# Side-chain swaps in a minibinder against the TrpR-like protein YerC/YecD

Target, bacterial TrpR-like protein YerC/YecD: MLYMPHVSPRRLNKKTFQMLMRQFYNALEEADARTKVALMFKEIFTKTEKVMLAKRITLIYLLSKEMPFEKIGEILHLSSATISRYSVGKEREKYRETLRILRRRGKFLDILEKILQAGLPPRGRGRWKKIYRLTEKNIDGK

Starting binder: MSKRERELRHERRAAQVIREGLEELIEMGATPLELMIIYSNILDKKEDVEDNEYLTEEDKKEILDTLDELAKMAEDAGF

Structure prediction before any mutation:
Amino acid sequence: MLYMPHVSPRRLNKKTFQMLMRQFYNALEEADARTKVALMFKEIFTKTEKVMLAKRITLIYLLSKEMPFEKIGEILHLSSATISRYSVGKEREKYRETLRILRRRGKFLDILEKILQAGLPPRGRGRWKKIYRLTEKNIDGK
Amino acid sequence: MSKRERELRHERRAAQVIREGLEELIEMGATPLELMIIYSNILDKKEDVEDNEYLTEEDKKEILDTLDELAKMAEDAGF
């Protein structure tokens, strides 16, 4: 199931679209109250849609950590055009509230970044020290 | 140390970092989306290992078996 607006001759009118979005937000609030957001996402999104949403959230976080675009592209398999587009948005404060939320999960995101960087091909000296430093562990790669 | 030995040591360490991080994330409540990204990353690593000209077939089997275990762990945890 593709969950995105279509650019067709028969667009939803503004009122209908707003009502659908309100219904979706209400469903999210109910799922959150029941600790069922993950289950709801599993049921209504395709695997591809879930991956794209996860990559988008991770991209915004990695940009906030000022990770080089080249490395972000390597980790997330995203084009430089896509990364640049989100970087412009970040500089314009578009993601302020998203980043505030993500920073509350900072420990989880740092561990995720460590895993993703470990999956990359070998790179020069000190790589493992840098990777472990992401979680603020003083590990010399041992 | 030979090129083979450096590559094998690298892949062993990469697998260990992935295992430790994945176990910690699962215990702390990783989301299905986070697990799916990790799963995809592990599959990419498997392709890199399969294509590594410096590793012996025995080296590859060791690393790929570990990566298969890790991919299964991510999948079983909730996606």
């Amino acid at each position: 199931m593709l969950y995105m607006p279509h650019v067709s001759p028969r667009r939803l009118n503004k009122k209908t679209f707003q009502m659908l979005m309100r219904q979706f937000y209400n469903a999210l609030e109910e799922a959150d109250a029941r600790t069922k957001v993950a289950l709801m996402f599993k049921e209504i999104f395709t695997k591809t849609e879930k991956v794209m949403l996860a990559k988008r959230i991770t991209l915004i976080y990695l940009l906030s950590k000022e990770m080089p675009f080249e490395k972000i592209g390597e980790i997330l398999h995203l084009s430089s055009a896509t990364i640049s587009r989100y970087s412009v948005g970040k500089e314009r404060e578009k993601y302020r509230e998203t980043l505030r939320i993500l920073r509350r999960r900072g420990k989880f995101l740092d561990i995720l970044e460590k895993i993703l960087q470990a999956g990359l091909p070998p790179r020069g000296r000190g790589r493992w020290k840098k990777i472990y430093r992401l979680t603020e562990k003083n590990i010399d790669g041992k | 140390m030979s090129k083979r030995e450096r590559e094998l040591r690298h892949e062993r360490r990469a697998a260990q970092v992935i295992r430790e991080g994945l176990e910690e994330l699962i215990e702390m409540g990783a989301t299905p989306l986070e697990l799916m990204i990790i799963y995809s990353n592990i599959l990419d690593k498997k392709e890199d290992v399969e294509d590594n000209e410096y590793l012996t077939e025995e080296d590859k089997k060791e690393i790929l078996d570990t990566l298969d275990e890790l991919a299964k762990m991510a999948e079983d945890a909730g996606f």

All structures and changes in binding described here were predicted by computation, and none was measured.

## Helix 1

The first variant was Ala14→Leu/Gly21→Glu. Binder Ala14 lay against target Trp128, while Gly21 grazed target Ile111 and Ile115. The pair was computed to be highly unfavorable, and the starting design remained the reference. No reliable complex emerged. Crowding at either site, or a charge beside the isoleucines, could have been responsible.

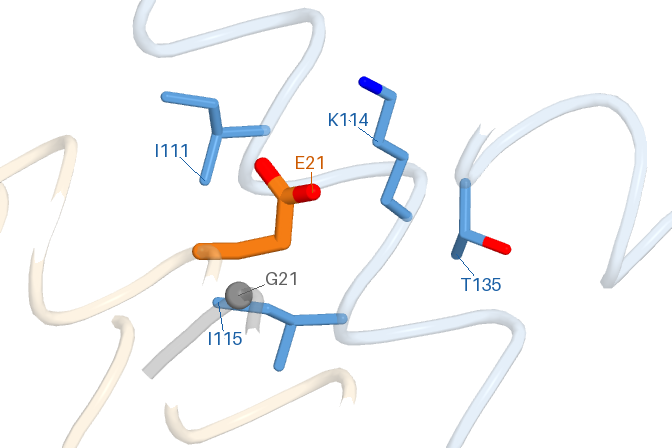
Gly21→Glu near target Ile111, Lys114 and Ile115, with the old side chain gray, the new one orange and target residues blue. Here and below, any dashes link polar atoms that lie close in one sampled model; some don't hold up in repeat predictions, and the text doesn't count them.

Glu7→Tyr replaced a binder residue that only brushed target Pro122. The swap was predicted to be neutral and was not kept. The tyrosine did rest on Pro122, and binder Glu34 reached target Phe108, but binder Ile37 left target Lys55. The gains and the loss may have offset each other.

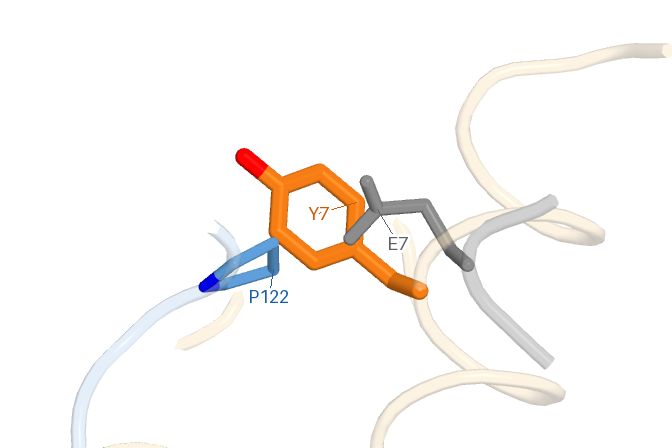
Glu7→Tyr beside target Pro122.

Gly21→Val changed only the binder glycine facing target Ile111 and Ile115. The modelled interaction got much weaker, and the reference stood. Again the binder could not be placed with confidence. Since a hydrophobic side chain fared as poorly as the earlier variant with glutamate, lack of room was the likeliest explanation: glycine lets a helix approach its partner closely.

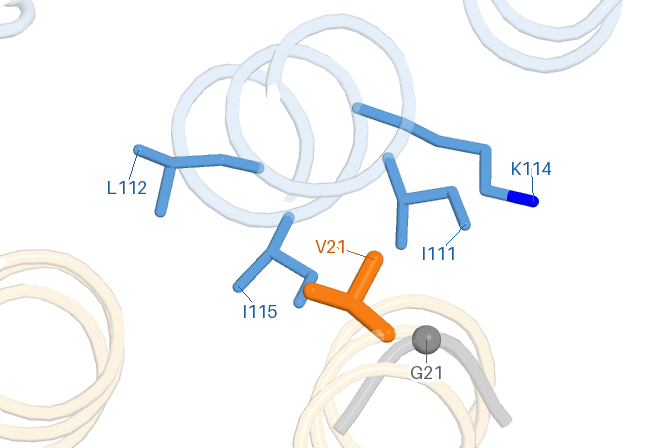
Gly21→Val laid onto the reference pose, with target Ile111, Leu112, Lys114 and Ile115.

## Helix 2 and its polar residues

In Asn41→Ile/Asp51→Glu, the binder's asparagine had leaned on target Leu116, whereas its aspartate had no lasting partner. This variant came out ahead in the prediction and became the reference. Ile41 kept the Leu116 contact, and Glu51 remained free. The binder also shifted: helix 1 gave up contacts with target Trp128 and gained others with Pro121 and Ile115, while binder Leu33 met target Ile57. Replacing a polar amide with a hydrocarbon beside a leucine plausibly helped, although that swap was not tested alone.

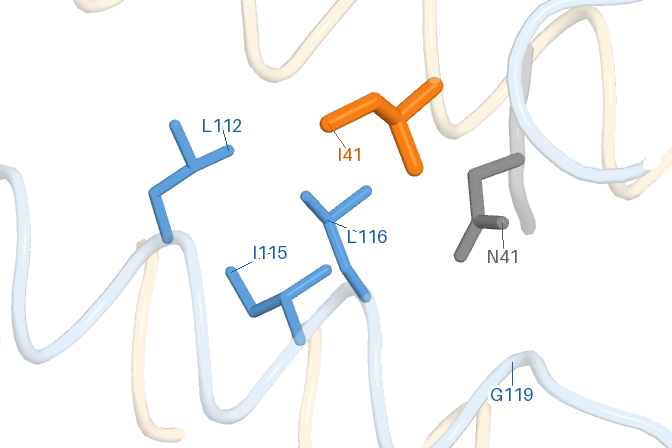
Asn41→Ile among target Leu112, Ile115, Leu116 and Gly119.

Asp44→Trp/Glu47→Asp altered two acidic binder residues. Asp44 formed a salt bridge with target Lys55 and touched Leu76 and His77, and Glu47 hydrogen-bonded to the same histidine. The calculation disfavored the pair, which was dropped. Trp44 lay against Lys55 and Leu76 but could not form the salt bridge, and the shorter Asp47 no longer reached His77. Binder Leu33, Met36 and Tyr39 also lost contacts. Added bulk apparently did not make up for the missing polar interactions.

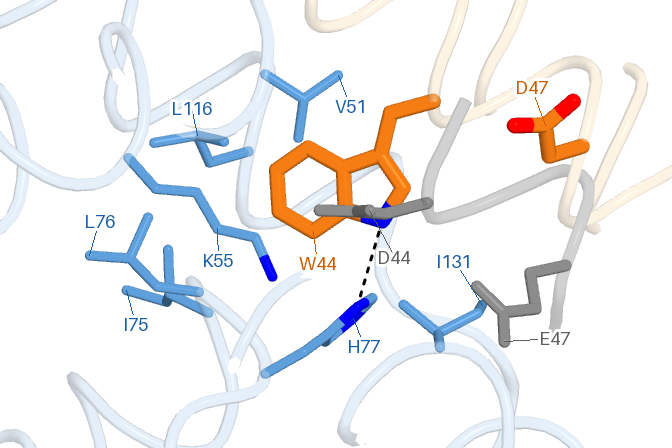
Asp44→Trp/Glu47→Asp near target Lys55, Leu76 and His77.

Glu34→Asp shortened a binder side chain that formed a salt bridge with target Arg105 and lay along Phe108. It was predicted to be strongly deleterious and was discarded. The complex no longer had a well-defined arrangement. Because the charge was unchanged, the glutamate's length seemed to matter, perhaps for reaching the arginine while covering the aromatic ring.

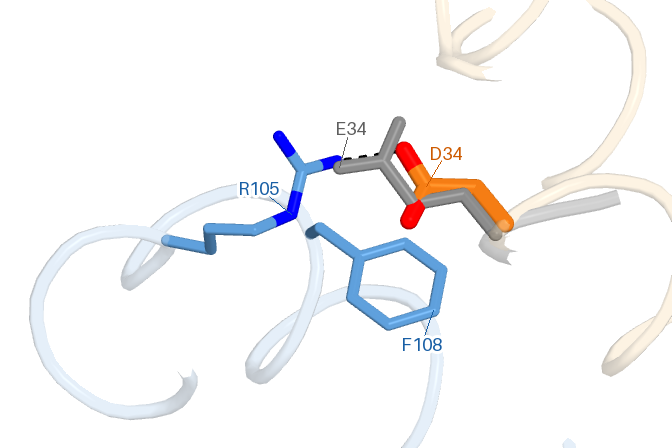
Glu34→Asp with target Arg105 and Phe108.

Glu34→Ala reduced the same partner of target Arg105 and Phe108 to a methyl group. It fell far behind the reference in the prediction and was not adopted. The binder's placement was again uncertain, consistent with a need for the glutamate's reach and charge, neither of which alanine offers.

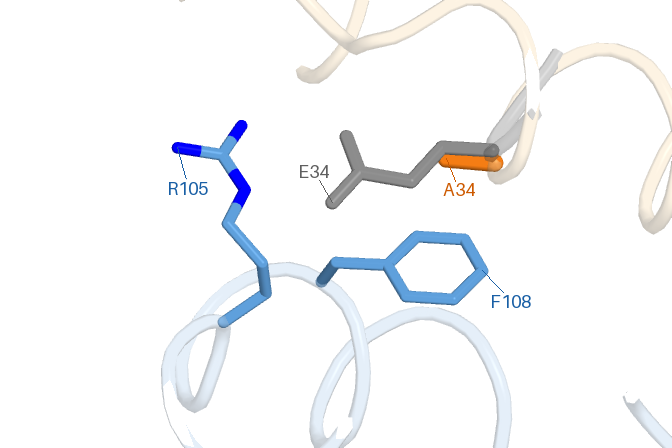
Glu34→Ala superimposed on the reference pose, with target Arg105 and Phe108.

Gln16→Glu/Lys45→Arg combined a binder site lacking steady target contact with a lysine that hydrogen-bonded to the backbone of target Gly119. The modelled interaction got stronger, and this variant became the reference. Glu16 stayed clear of the target, and Arg45 rested on Gly119 without the hydrogen bond. Binder Ile38 and Phe79 lost their contacts with target Ile115 and Lys50, respectively. These contacts did not explain the gain, and neither swap could be credited separately.

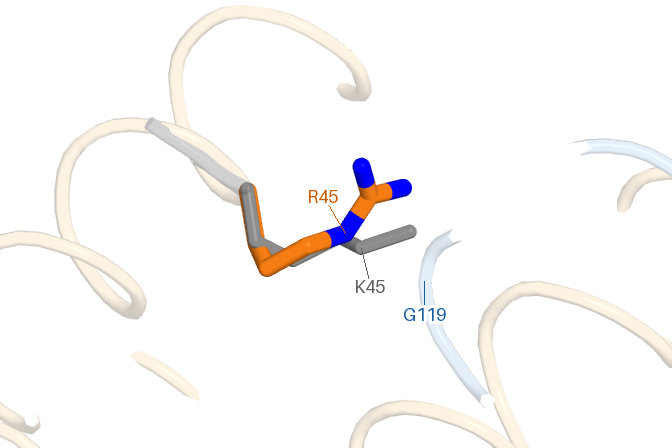
Lys45→Arg beside target Gly119.

## The middle of helix 2 and the start of helix 1

Ile37→Tyr/Ile41→Leu changed two hydrophobic binder residues, the first touching target Ala54 and Phe108 and the second Leu116. The calculation strongly disfavored the combination, leaving the reference unchanged. No dependable binding geometry was found. Tyrosine may have been too large for the space between Ala54 and Phe108, though the reshaped side chain at 41 could also have contributed.

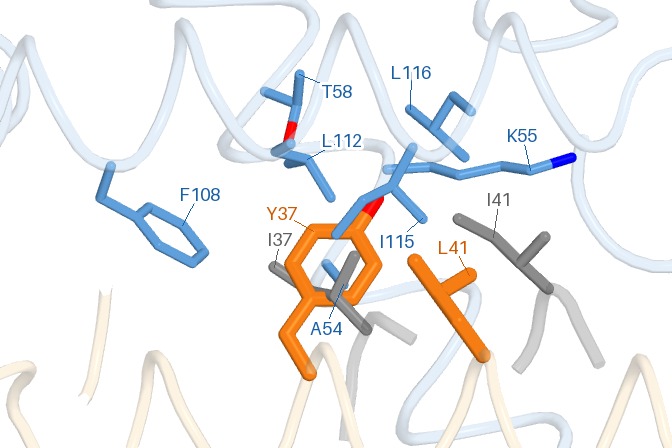
Ile37→Tyr/Ile41→Leu with target Ala54, Phe108, Leu116 and their neighbors.

Ile37→Leu/Asp48→Glu made two conservative swaps in the binder, at the contact with target Ala54 and Phe108 and at a hydrogen bond to target His77. They were computed to be very unfavorable and were not retained. Leu37 kept both partners, but Glu48 traded His77 for a salt bridge with target Arg127. Binder Asp44 lost its links to target Lys55 and His77, and binder Pro32 left target Ala38. Disruption around His77 was a plausible cause, as was leucine's different branching.

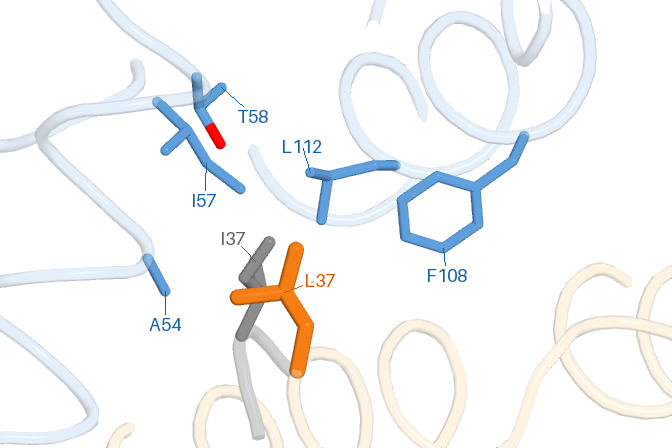
Ile37→Leu among target Ala54, Ile57, Thr58, Phe108 and Leu112.

Glu11→Tyr involved a binder position with no persistent target contact. The swap was predicted to be highly beneficial and was carried forward in the new reference. Tyr11 itself only grazed target Arg127. Farther away, binder Met36 gained target Ala54, Ile38 regained target Ile115, and Arg45 hydrogen-bonded to the backbone of target Ile75. Aromatic rings can associate with arginine, but so light a touch hardly explained the size of the effect. Better seating of helix 2 may have contributed.

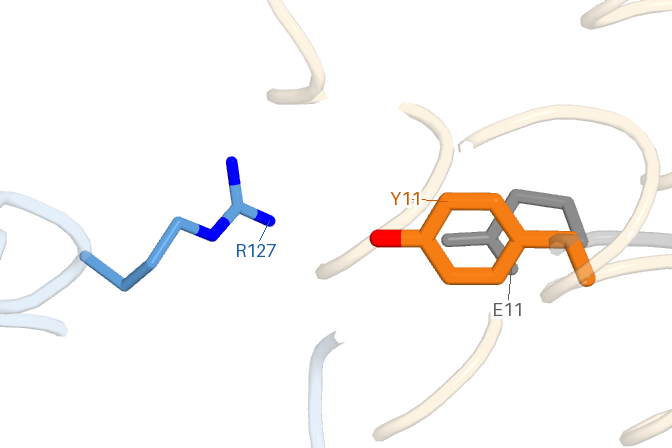
Glu11→Tyr near target Arg127.

Arg6→Glu/Ile37→Tyr reversed the charge of a binder residue that skimmed target Arg123 and enlarged the one against target Ala54 and Phe108. The modelled interaction became far weaker, so neither swap was kept. As with the previous Tyr37 variant, the docking was unreliable. The recurrence implicated the tyrosine's bulk, although it was never tested alone.

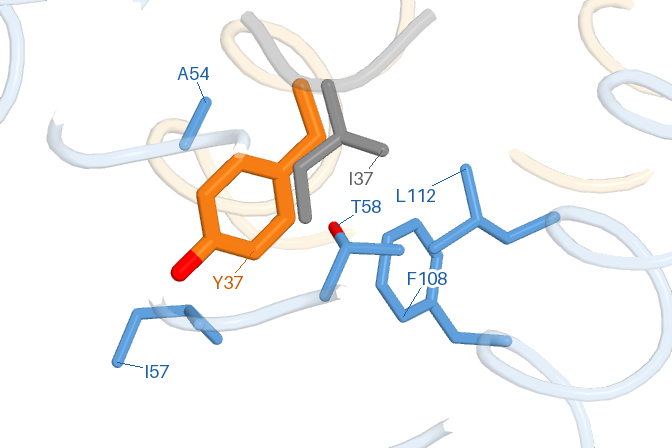
Ile37→Tyr with target Ala54, Ile57, Thr58, Phe108 and Leu112.

## Helix 2 and the preceding loop

Glu34→Lys reversed the binder's charge at the salt bridge with target Arg105, next to Phe108. This was computed to be strongly unfavorable, and glutamate was retained. Lys34 still lay on Phe108, but the salt bridge was gone. Binder Met36 also left target Ala54, while Glu24 picked up target Lys107. Taken with the aspartate and alanine variants, the result suggested that position 34 needed both length and negative charge.

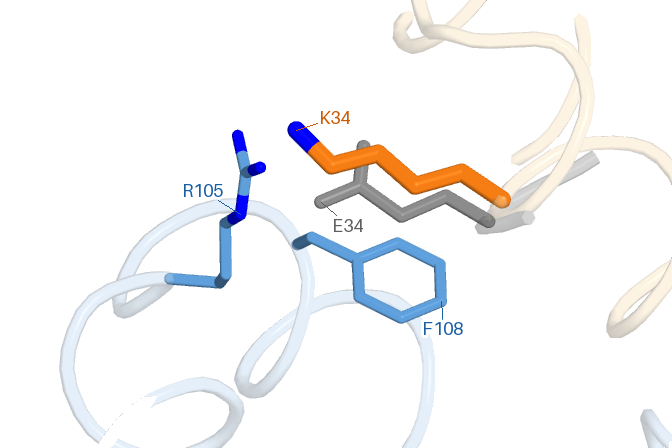
Glu34→Lys with target Arg105 and Phe108.

Pro32→Trp/Glu51→Trp put large rings at a binder site touching target Ala38 and at another with no regular partner. The prediction showed essentially no change, and the reference was kept. Trp32 contacted target Phe41 in place of Ala38, and Trp51 found nothing to hold. Position 32 seemed to have room for bulk, with one contact simply replacing another.

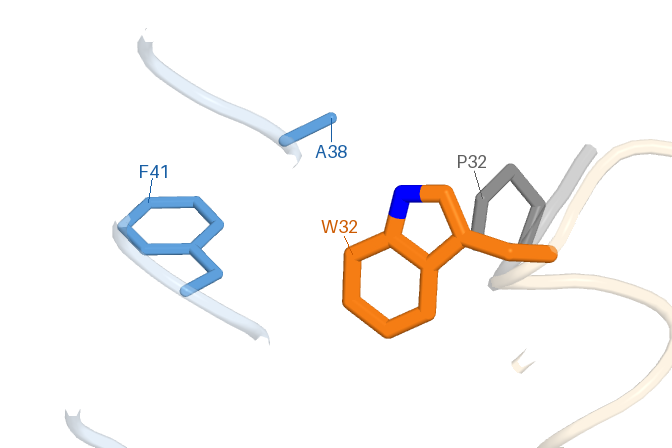
Pro32→Trp near target Ala38 and Phe41.

In Ala30→Pro/Leu33→Gln, the binder's loop alanine had been in faint contact with target Arg105, and its leucine had sat against target Ile57. The variant came out far behind in the prediction and was set aside. Pro30 still brushed Arg105, but Gln33 lost Ile57 and only grazed target Ala38. Binder Leu25, Met36 and Tyr39 lost contacts with target Ile111, Ala54 and Val51, respectively. A polar amide probably suited this hydrophobic spot poorly, and proline may also have constrained the loop.

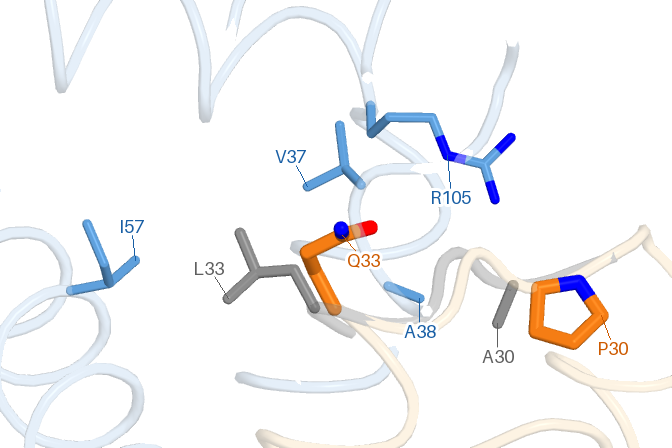
Ala30→Pro/Leu33→Gln with target Val37, Ala38, Ile57 and Arg105.

Glu51→Asp restored the binder's original residue at a site that had no steady target contact. It was predicted to be neutral, and Glu51 stayed. The aspartate was equally unengaged. This indifference suggested that Asn41→Ile had supplied the earlier gain when the two positions changed together.

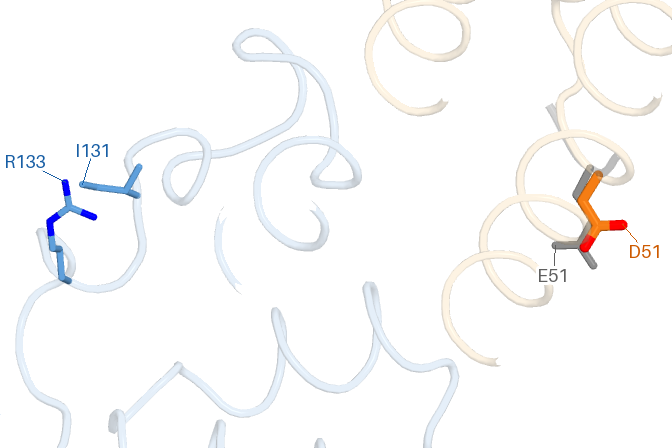
Glu51→Asp with target Ile131 and Arg133.

Tyr39→Lys/Leu43→Val replaced a binder ring lying on target Lys47 and Val51 and a leucine at the fringe of that valine. The pair was heavily disfavored by the calculation and was not taken forward. Neither new residue held a contact, and binder Leu33, Met36 and Ile38 lost target Ile57, Ala54 and Ile115, respectively. The swaps probably uncovered Val51, and the new lysine may have been repelled by target Lys47.

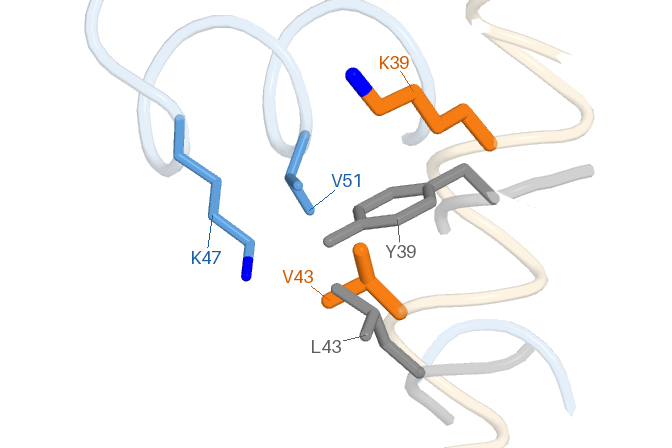
Tyr39→Lys/Leu43→Val with target Lys47 and Val51.

## The resulting complex

The best design carried Glu11→Tyr/Gln16→Glu/Asn41→Ile/Lys45→Arg/Asp51→Glu. Its interface was modelled with confidence, and its predicted interaction was much stronger than that of the starting binder.

Final binder: MSKRERELRHYRRAAEVIREGLEELIEMGATPLELMIIYSIILDRKEDVEENEYLTEEDKKEILDTLDELAKMAEDAGF

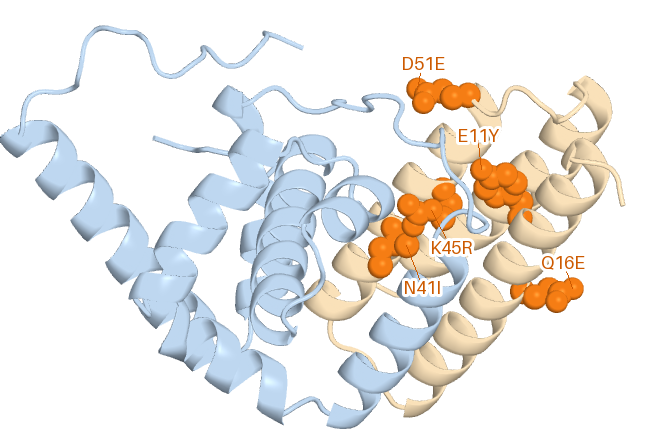
The final complex, with the target pale blue, the binder pale orange and side chains that differ from the start shown as orange spheres.

## What the target wants from a binder

The predictions favored a close-fitting hydrophobic center. Binder Val17, Ile18, Leu25, Ile38 and Ile41 covered the target's Phe108, Ile111, Ile115 and Leu116. Binder Leu33, Met36, Ile37 and Tyr39 engaged the target helix bearing Lys47, Lys50, Val51, Ala54 and Ile57. Glycine was preferred at binder position 21. Evidence from paired swaps pointed to isoleucine at 37 and 41, leucine at 33 and tyrosine at 39.

Around this center, the calculations favored acidic side chains of particular lengths. The clearest case was binder Glu34, opposite target Arg105. Binder Asp44, Glu47 and Asp48 also appeared worth preserving against target Lys55 and His77. At the edge, Tyr11 near target Arg127 was strongly favored, and Arg45 and Glu16 were favored as a pair, though contacts explained neither result well. Binder positions 7, 32 and 51 tolerated the swaps tried.

The predictions argued against adding bulk at 21 or 37, shortening or reversing the charge of Glu34, disturbing the acids around target His77, and placing polar residues against target Ile57 or Val51.